# Design review: a 75-residue minibinder against galactoside O-acetyltransferase

The target is galactoside O-acetyltransferase from Gammaproteobacteria.

Target sequence: MKKIILFYGHLVRLITIFLPDTPLTMRFRGYLYSFMMKGCGSNFQVSSTSVIRGLQNIIVGDNVYLGPNSYLLSVCEIELSDEVLIAMNTVIVDGNHGEHNGSYRFAKGKRQKVIIGSGTWVAANCVISAGAEIGNGCVIGACCHVNSKIVDKAIVFSNNRSKVAKNEG

Starting binder: DDDDDEEEQTISAANPEEVLEFLRNHFGVDFDADPDLLQQILQALQQIYPDNGGPEEQRFRIRRRGGLFIIQRIN

Structure prediction before any mutation:
């Protein structure tokens, strides 16, 4: 039952939350998470405020960093290759809700794995959602939503929101 | 339609600042609103340009995909 793994992840966060983030304490936290993960390389560093749900579906490579308030939720598969850097407040999810009779709460949507290639930097406040295949050596700028394939060594950023047109009569 | 990768520009730029100016002037990107993003993009672009003065400009394909801009060096 996957509830045991959910409880384990919650417990790891609970017992280590009082350790300030240093490379050593973050690596210790990552080590504890690794026991229930689908795969985990060396030097997995996890912030005290990160939330990781679906550990059994998550593969990380060597030297992966999860920054403060990052949130991973896997119902399918999330793979973070070597030296992936996930900055603060970034969300990674591989599932969606569907719709049934005007309601979304219980409807299952499409689930599609998320892959982030080696050396990619995902900056703060990004949403990486189902179907994202981000290549190696990319820079994903802050406040981006990515749900598709990004070629290797791309620099991706989002447009400024202040340019939204108004349609007042 | 809204999710089409419809707009693609190919530019030549001698330095990272020319790429940023093209983005600002052609697409109206406001880097002043997010100086940390500006620095991240500059740092990534500067790794493409050799420090020791290669005279040739670099060519970039800049794609617009929904709300995203995707910058890729092309040879």

Every structure and every outcome below is computed by a structure prediction model, and none has been checked at the bench.

1. The first step makes two replacements in the binder, L23Y + L68F. L23 sits on helix 1 and rests against the target's F157. L68 sits on strand 3 and packs against the target's C144, V156 and S158. Within the binder, the paired change is predicted to decrease affinity for the target by a large margin, so the starting design remains the running best. The model cannot place either new side chain with confidence, so there are no new contacts to read. Both replacements are aromatic and bulkier than leucine, and one or both may be too large for the space available, but the pair does not show which.

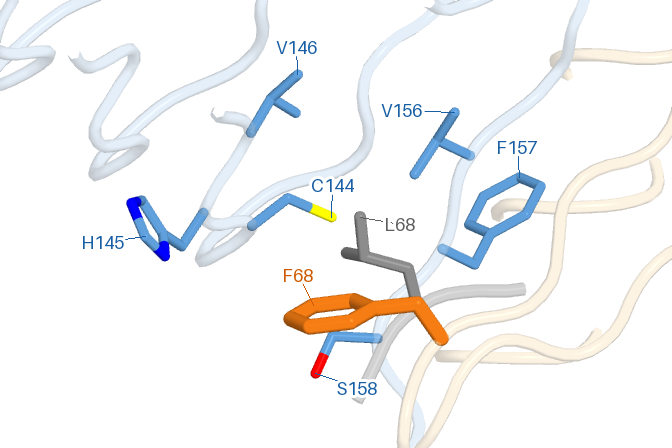
Close-up of L68F, with the old side chain in gray, the new one in orange and target residues C144, H145, V146, V156, F157 and S158 in blue. Each close-up shows one of several predicted models, with close polar atoms joined by dashes; the text goes by what most predictions agree on, which may be fewer bonds.

2. This step makes a single replacement on strand 3, L68→T, at the leucine that packs against the target's C144, V156 and S158. Our model estimated that L68→T diminishes binding, and the running best stays as it was. T68 makes only slight contact with V156, F157 and S158. Elsewhere in the binder, R65 loses its hydrogen bond to the backbone of the target's K149, and I71 no longer packs against I155. Threonine is smaller and more polar than leucine, so it probably offers too little apolar surface here.

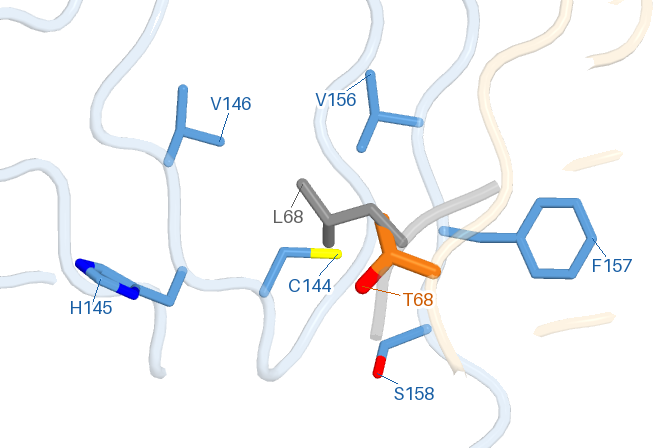
Close-up of L68T beside target residues C144, H145, V146, V156, F157 and S158.

3. The same strand 3 position is replaced again, L68→Q, starting from the same leucine and the same contacts with C144, V156 and S158. It is L68→Q that is being evaluated, and the resulting binder is predicted to be a looser binder of the target than the running best, which does not change. The Q68 side chain hydrogen-bonds to the backbone of the target's H145 and still packs against V156. However, R65 again loses its bond to the backbone of K149, and the binder's R73 now lies near the target's K153, which carries the same charge. The new polar bond apparently does not make up for the apolar contact given up.

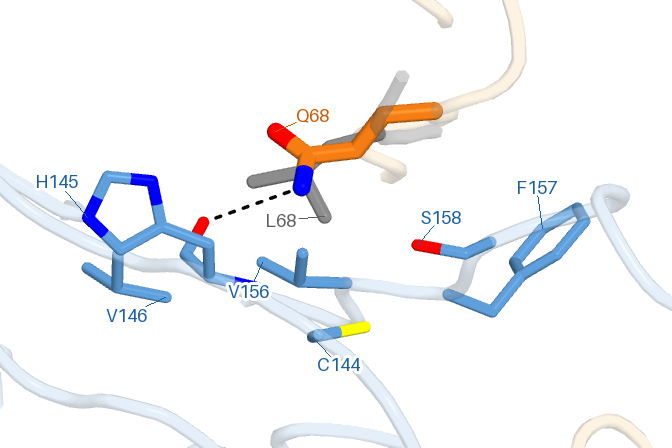
Close-up of L68Q beside target residues C144, H145, V146, V156, F157 and S158.

4. Two replacements are made together, L23M + R64G. L23, on helix 1, packs against the target's F157. R64, on strand 2, only grazes the target's N159. The pair is expected to weaken binding, and the running best is kept. Neither M23 nor G64 is placed reliably by the model, so the contacts do not explain the result. R64G removes a whole charged side chain while L23M is a milder swap between apolar residues, but the step cannot say which matters more.

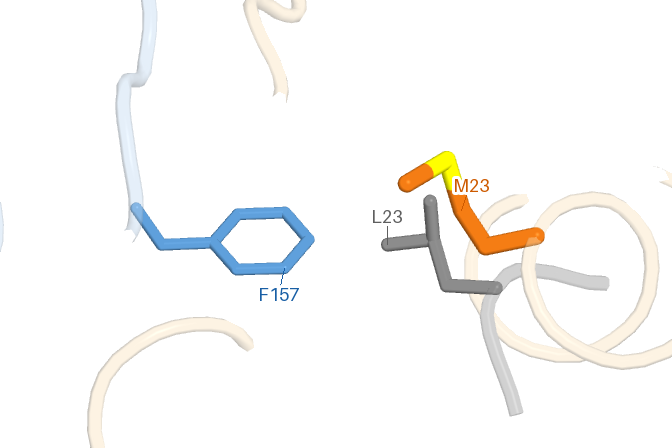
Close-up of L23M beside target residue F157.

5. Two neighbors on strand 3 are replaced, F69L + I70F. F69 pairs with the target's F157 through a backbone-to-backbone hydrogen bond, and its ring packs against F157 and N159. I70 packs against the target's I150 and V156. Within the binder, this double change is predicted to decrease affinity for the target sharply, and the running best is unchanged. Neither new side chain has a dependable position in the model. The pair takes an aromatic ring away from one position and puts one at the next, so a mismatch of size at either or both is a plausible cause.

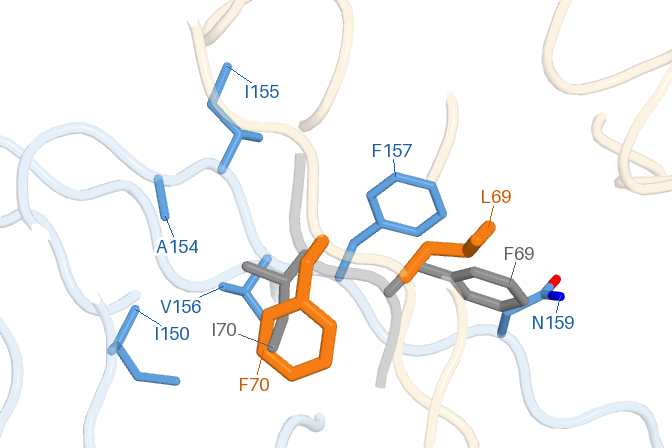
Close-up of F69L and I70F beside target residues I150, A154, I155, V156, F157 and N159.

6. This step combines R65K + L68R. R65, on strand 2, uses its side chain to hydrogen-bond to the target's S148 and to the backbone of K149. L68, on strand 3, packs against C144, V156 and S158. Our model estimated that the combination diminishes binding, so neither replacement is carried forward. The model is unsure where both new side chains go. A charged arginine probably suits the apolar contacts of position 68 poorly, though the lysine at 65 may also contribute.

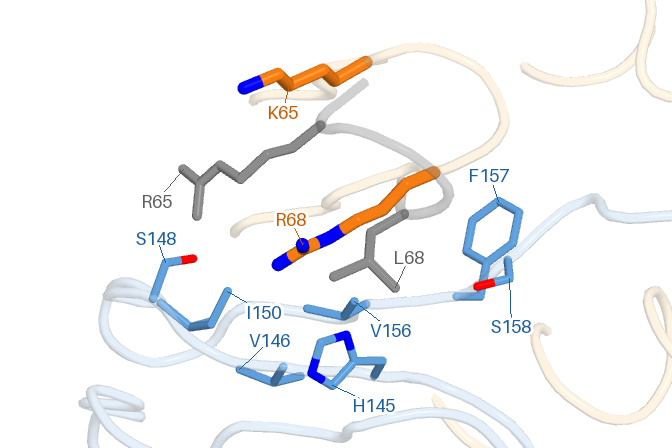
Close-up of L68R and R65K beside target residues H145, V146, S148, I150, V156, F157 and S158.

7. Position 68 on strand 3 is replaced once more, L68→I, exchanging one apolar side chain for another of equal size. The leucine's contacts are again C144, V156 and S158. It is L68→I that is being evaluated, and the resulting binder is predicted to be a looser binder of the target than the running best, which stays in place. I68 keeps its packing against S158 but loses C144 and V156. Since size and polarity hardly change, the different shape of the side chain is the likely reason.

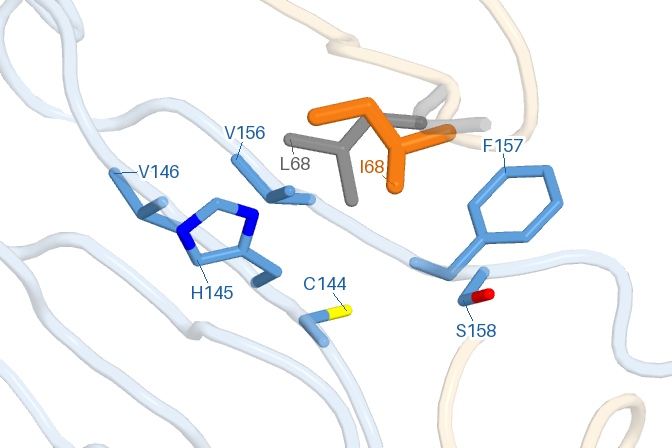
Close-up of L68I beside target residues C144, H145, V146, V156, F157 and S158.

8. The next replacement is in the loop just before strand 3, G67→R. G67 has no side chain to offer, but its backbone hydrogen-bonds to the backbone of the target's N159. G67→R is expected to improve binding, and the design carrying it becomes the running best. R67 keeps the backbone bond to N159, and on helix 2 the binder's Q40 now packs against the target's G141 and A142. No contact is recorded for the arginine side chain itself, so the source of the gain is not clear from the contacts.

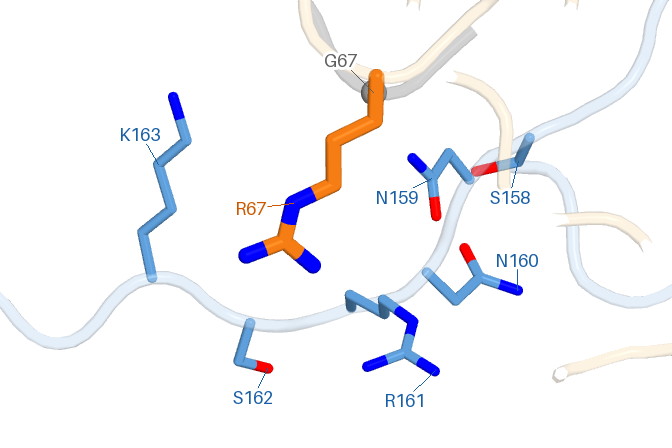
Close-up of G67R beside target residues S158, N159, N160, R161, S162 and K163.

9. Two strand 3 residues are replaced in the new running best, I70M + Q72E. I70 packs against the target's I150 and V156. Q72 packs against V151, and its side chain hydrogen-bonds to the backbone of D152. Within the binder, the paired change is predicted to decrease affinity for the target, and the running best holds. M70 keeps both contacts and adds A154. E72 still packs against V151 but loses its bond to D152, and R65 loses its bonds to S148 and K149. Glutamate places a negative charge near the acidic D152, which may be part of the cause, though M70 cannot be cleared.

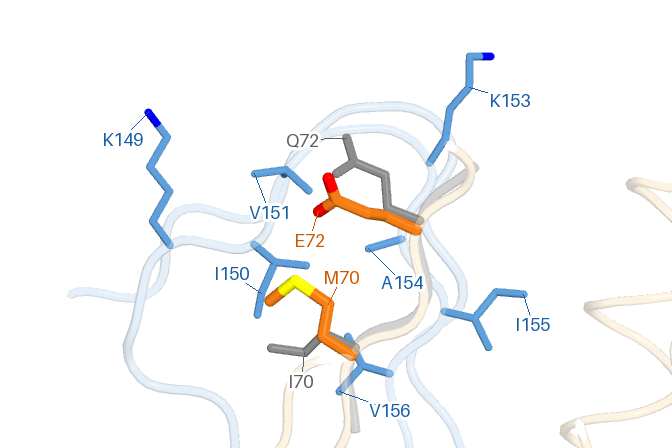
Close-up of I70M and Q72E beside target residues K149, I150, V151, K153, A154, I155 and V156.

10. On helix 2, L45→Q replaces a leucine that packs against the target's I155. Our model estimated that L45→Q does not change binding appreciably, so the running best is retained with its leucine. Q45 still packs against I155. Nearby, the binder's I48 gains contacts with V139, K153 and I155, while Q40 gives up A142. The polar side chain seems to be tolerated here, perhaps because its contact with I155 survives.

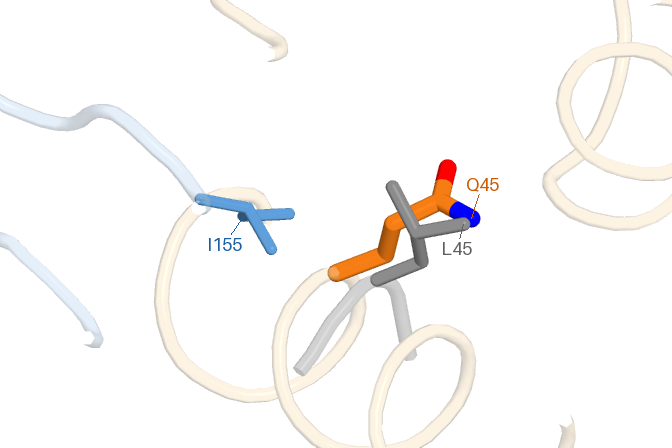
Close-up of L45Q beside target residue I155.

11. On strand 2, R65→Q replaces the arginine whose side chain hydrogen-bonds to the target's S148 and to the backbone of K149. It is R65→Q that is being evaluated, and the resulting binder is predicted to be a much looser binder of the target than the running best, which is unchanged. Q65 is modeled making the same two hydrogen bonds, so the listed contacts do not explain so large a loss. Glutamine is shorter than arginine and has no charge, and either difference could matter.

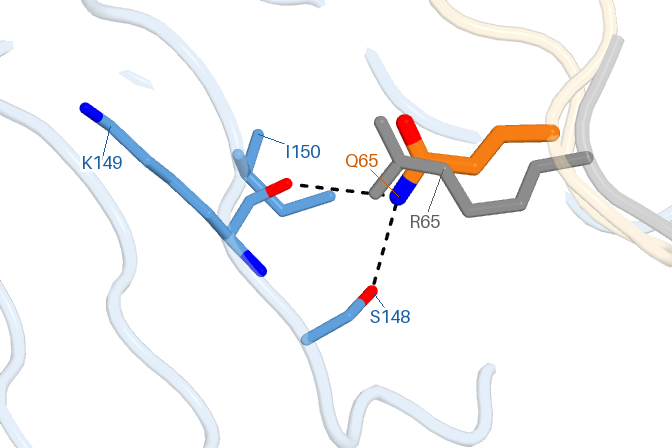
Close-up of R65Q beside target residues S148, K149 and I150.

12. On helix 2, Q40→F replaces a glutamine that packs against the target's G141 and A142 and hydrogen-bonds to the backbone of A142. Q40→F is expected to improve binding, and the design with F40 becomes the running best. F40 loses the bond to A142 but packs against V139, G141, I155 and F157. In this version of the binder, a broad apolar ring probably makes better use of these mostly apolar neighbors than the polar side chain did.

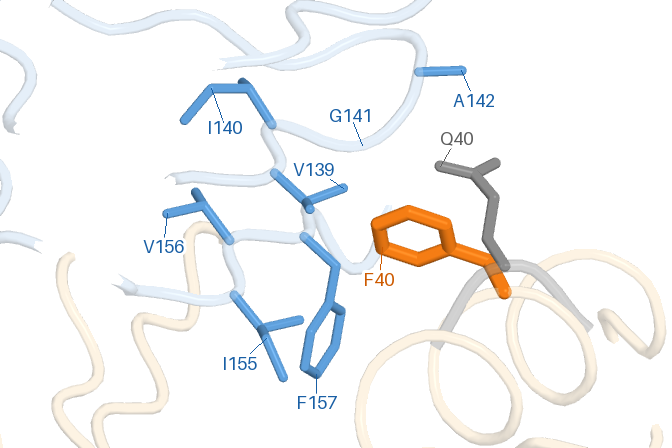
Close-up of Q40F beside target residues V139, I140, G141, A142, I155, V156 and F157.

13. Two helix residues are replaced together, L23I + L45Y. L23, on helix 1, packs against the target's F157, and L45, on helix 2, packs against I155. Within the binder, the paired change is predicted to increase affinity for the target, and both replacements are carried into the running best. I23 touches F157 only lightly, while Y45 still packs against I155. Around them, F31 gains F157, A44 and I48 both gain V139, and F40 gives up I155. The larger aromatic side chain at 45 may help the helix fill its side of the interface, but the pair leaves the credit unassigned.

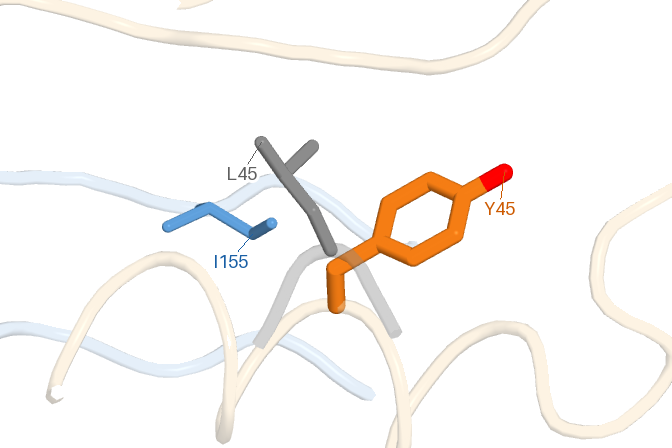
Close-up of L45Y beside target residue I155.

14. This step joins F40L + R67V. F40, on helix 2, now packs against the target's V139 and G141. R67, in the loop before strand 3, contributes a backbone-to-backbone hydrogen bond with N159. Our model estimated that the pair diminishes binding, so the running best keeps F40 and R67. L40 retains G141 but not V139, and V67 keeps the backbone bond. The smaller side chain at 40 and the lost positive charge at 67 are both candidate causes, and the step does not separate them.

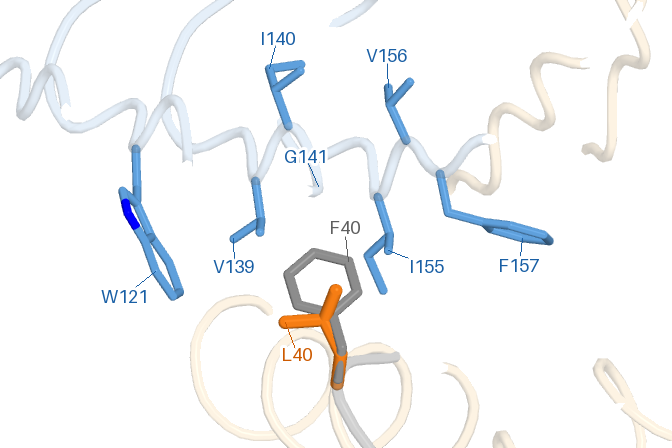
Close-up of F40L beside target residues W121, V139, I140, G141, I155, V156 and F157.

15. In the loop ahead of helix 2, A33→Y replaces a small alanine that packs against the target's R161. It is A33→Y that is being evaluated, and the resulting binder is predicted to be about as tight a binder of the target as the running best, which is left unchanged. Y33 also packs against R161, and on helix 1 I23 now packs more fully against F157. The much larger aromatic side chain reaches no additional target residue, which may be why it brings no clear benefit.

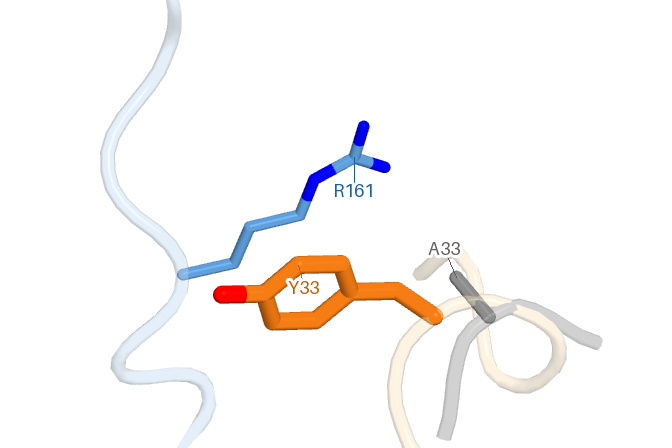
Close-up of A33Y beside target residue R161.

16. Two helix 2 residues are replaced, L37H + A44V. L37 packs against the target's F157, and A44 packs against V139 and I155. The pair is expected to weaken binding greatly, and the running best stands. H37 still packs against F157, and V44 keeps its contacts while adding W121. I48 and Y49 both lose K153, though Y49 gains I155. These shifts look modest beside so large a drop. Histidine is more polar than leucine and may suit F157 less well, but valine's part is unknown.

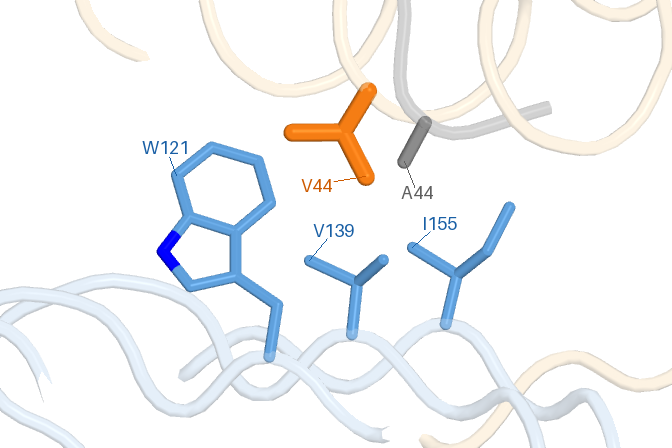
Close-up of A44V beside target residues W121, V139 and I155.

17. On helix 2, F40→D replaces the phenylalanine that packs against the target's V139 and G141 with a small, negatively charged residue. Within the binder, the F40→D change is predicted to leave affinity for the target about the same, and the running best keeps F40. D40 has no lasting contact with the target, while I23 packs more firmly against F157. The ring's contacts therefore seem to count for little in this version of the binder, although the switch from glutamine to phenylalanine was favored in an earlier one.

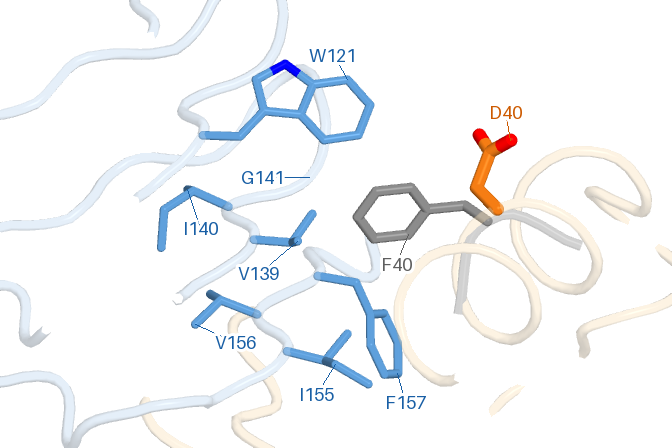
Close-up of F40D beside target residues W121, V139, I140, G141, I155, V156 and F157.

18. The same helix 2 position is replaced again, F40→M, with V139 and G141 as the old residue's contacts. Our model estimated that F40→M leaves binding about where it was, so F40 remains. M40 packs against G141 and loses V139. Methionine is apolar but not aromatic, which suggests that an aromatic ring is not essential at position 40 in this background.

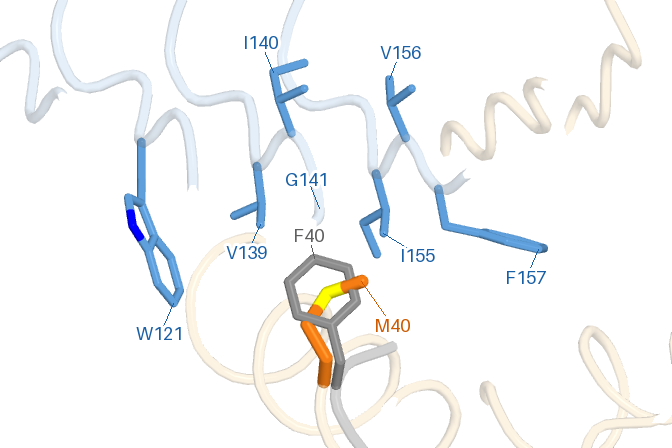
Close-up of F40M beside target residues W121, V139, I140, G141, I155, V156 and F157.

The overall best is the design from step 13, which carries L23I, Q40F, L45Y and G67R and is predicted to bind far better than the starting design.

Final binder: DDDDDEEEQTISAANPEEVLEFIRNHFGVDFDADPDLLQFILQAYQQIYPDNGGPEEQRFRIRRRGRLFIIQRIN

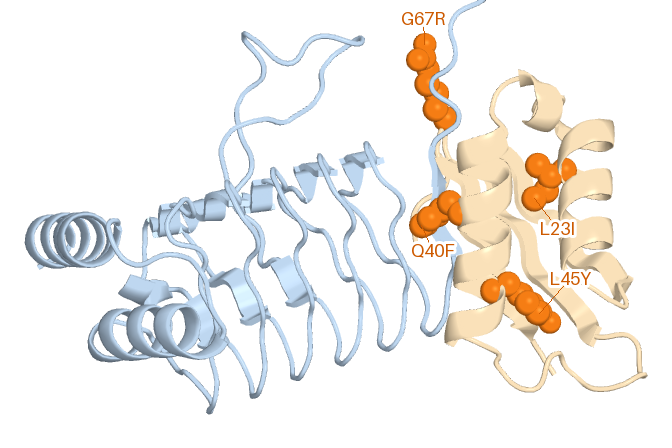
The whole final complex, with the target in pale blue, the binder in pale orange and the side chains that differ from the start shown as orange spheres.

For this target, the predictions favor a binder whose strand 3 lies along the target's 155–159 stretch, with helix 2 covering V139, I155 and F157. Position 68 is the clearest case. It wants leucine, since threonine, glutamine and isoleucine are each predicted to be worse alone, and phenylalanine and arginine fare no better in pairs. Position 65 wants arginine, which bonds to S148 and the backbone of K149. Glutamine there is predicted to be very costly, while lysine was tried only alongside a change at 68.

Along the rest of strand 3, the safest course is to keep F69, I70 and Q72. Changes there came only in pairs, and both pairs are predicted to be worse, so the weight of each residue is unsettled. At 67, arginine is favored over glycine, for reasons the contacts do not show. Valine there remains unresolved because it came with F40L.

Helix 2 is more forgiving in places. Position 45 accepts leucine or glutamine about equally, and tyrosine is part of a favored pair with I23. Position 40 gained from phenylalanine at first, yet aspartate and methionine later do about as well, so it is a reasonable place to vary. Position 33 also tolerates either alanine or tyrosine. L37 and A44 are better left alone until their replacements are tested separately.

The main things to avoid are polar, charged or reshaped side chains at 68, and the loss of arginine at 65. A new contact is not enough by itself: several replacements here gain one and are still predicted to bind less well.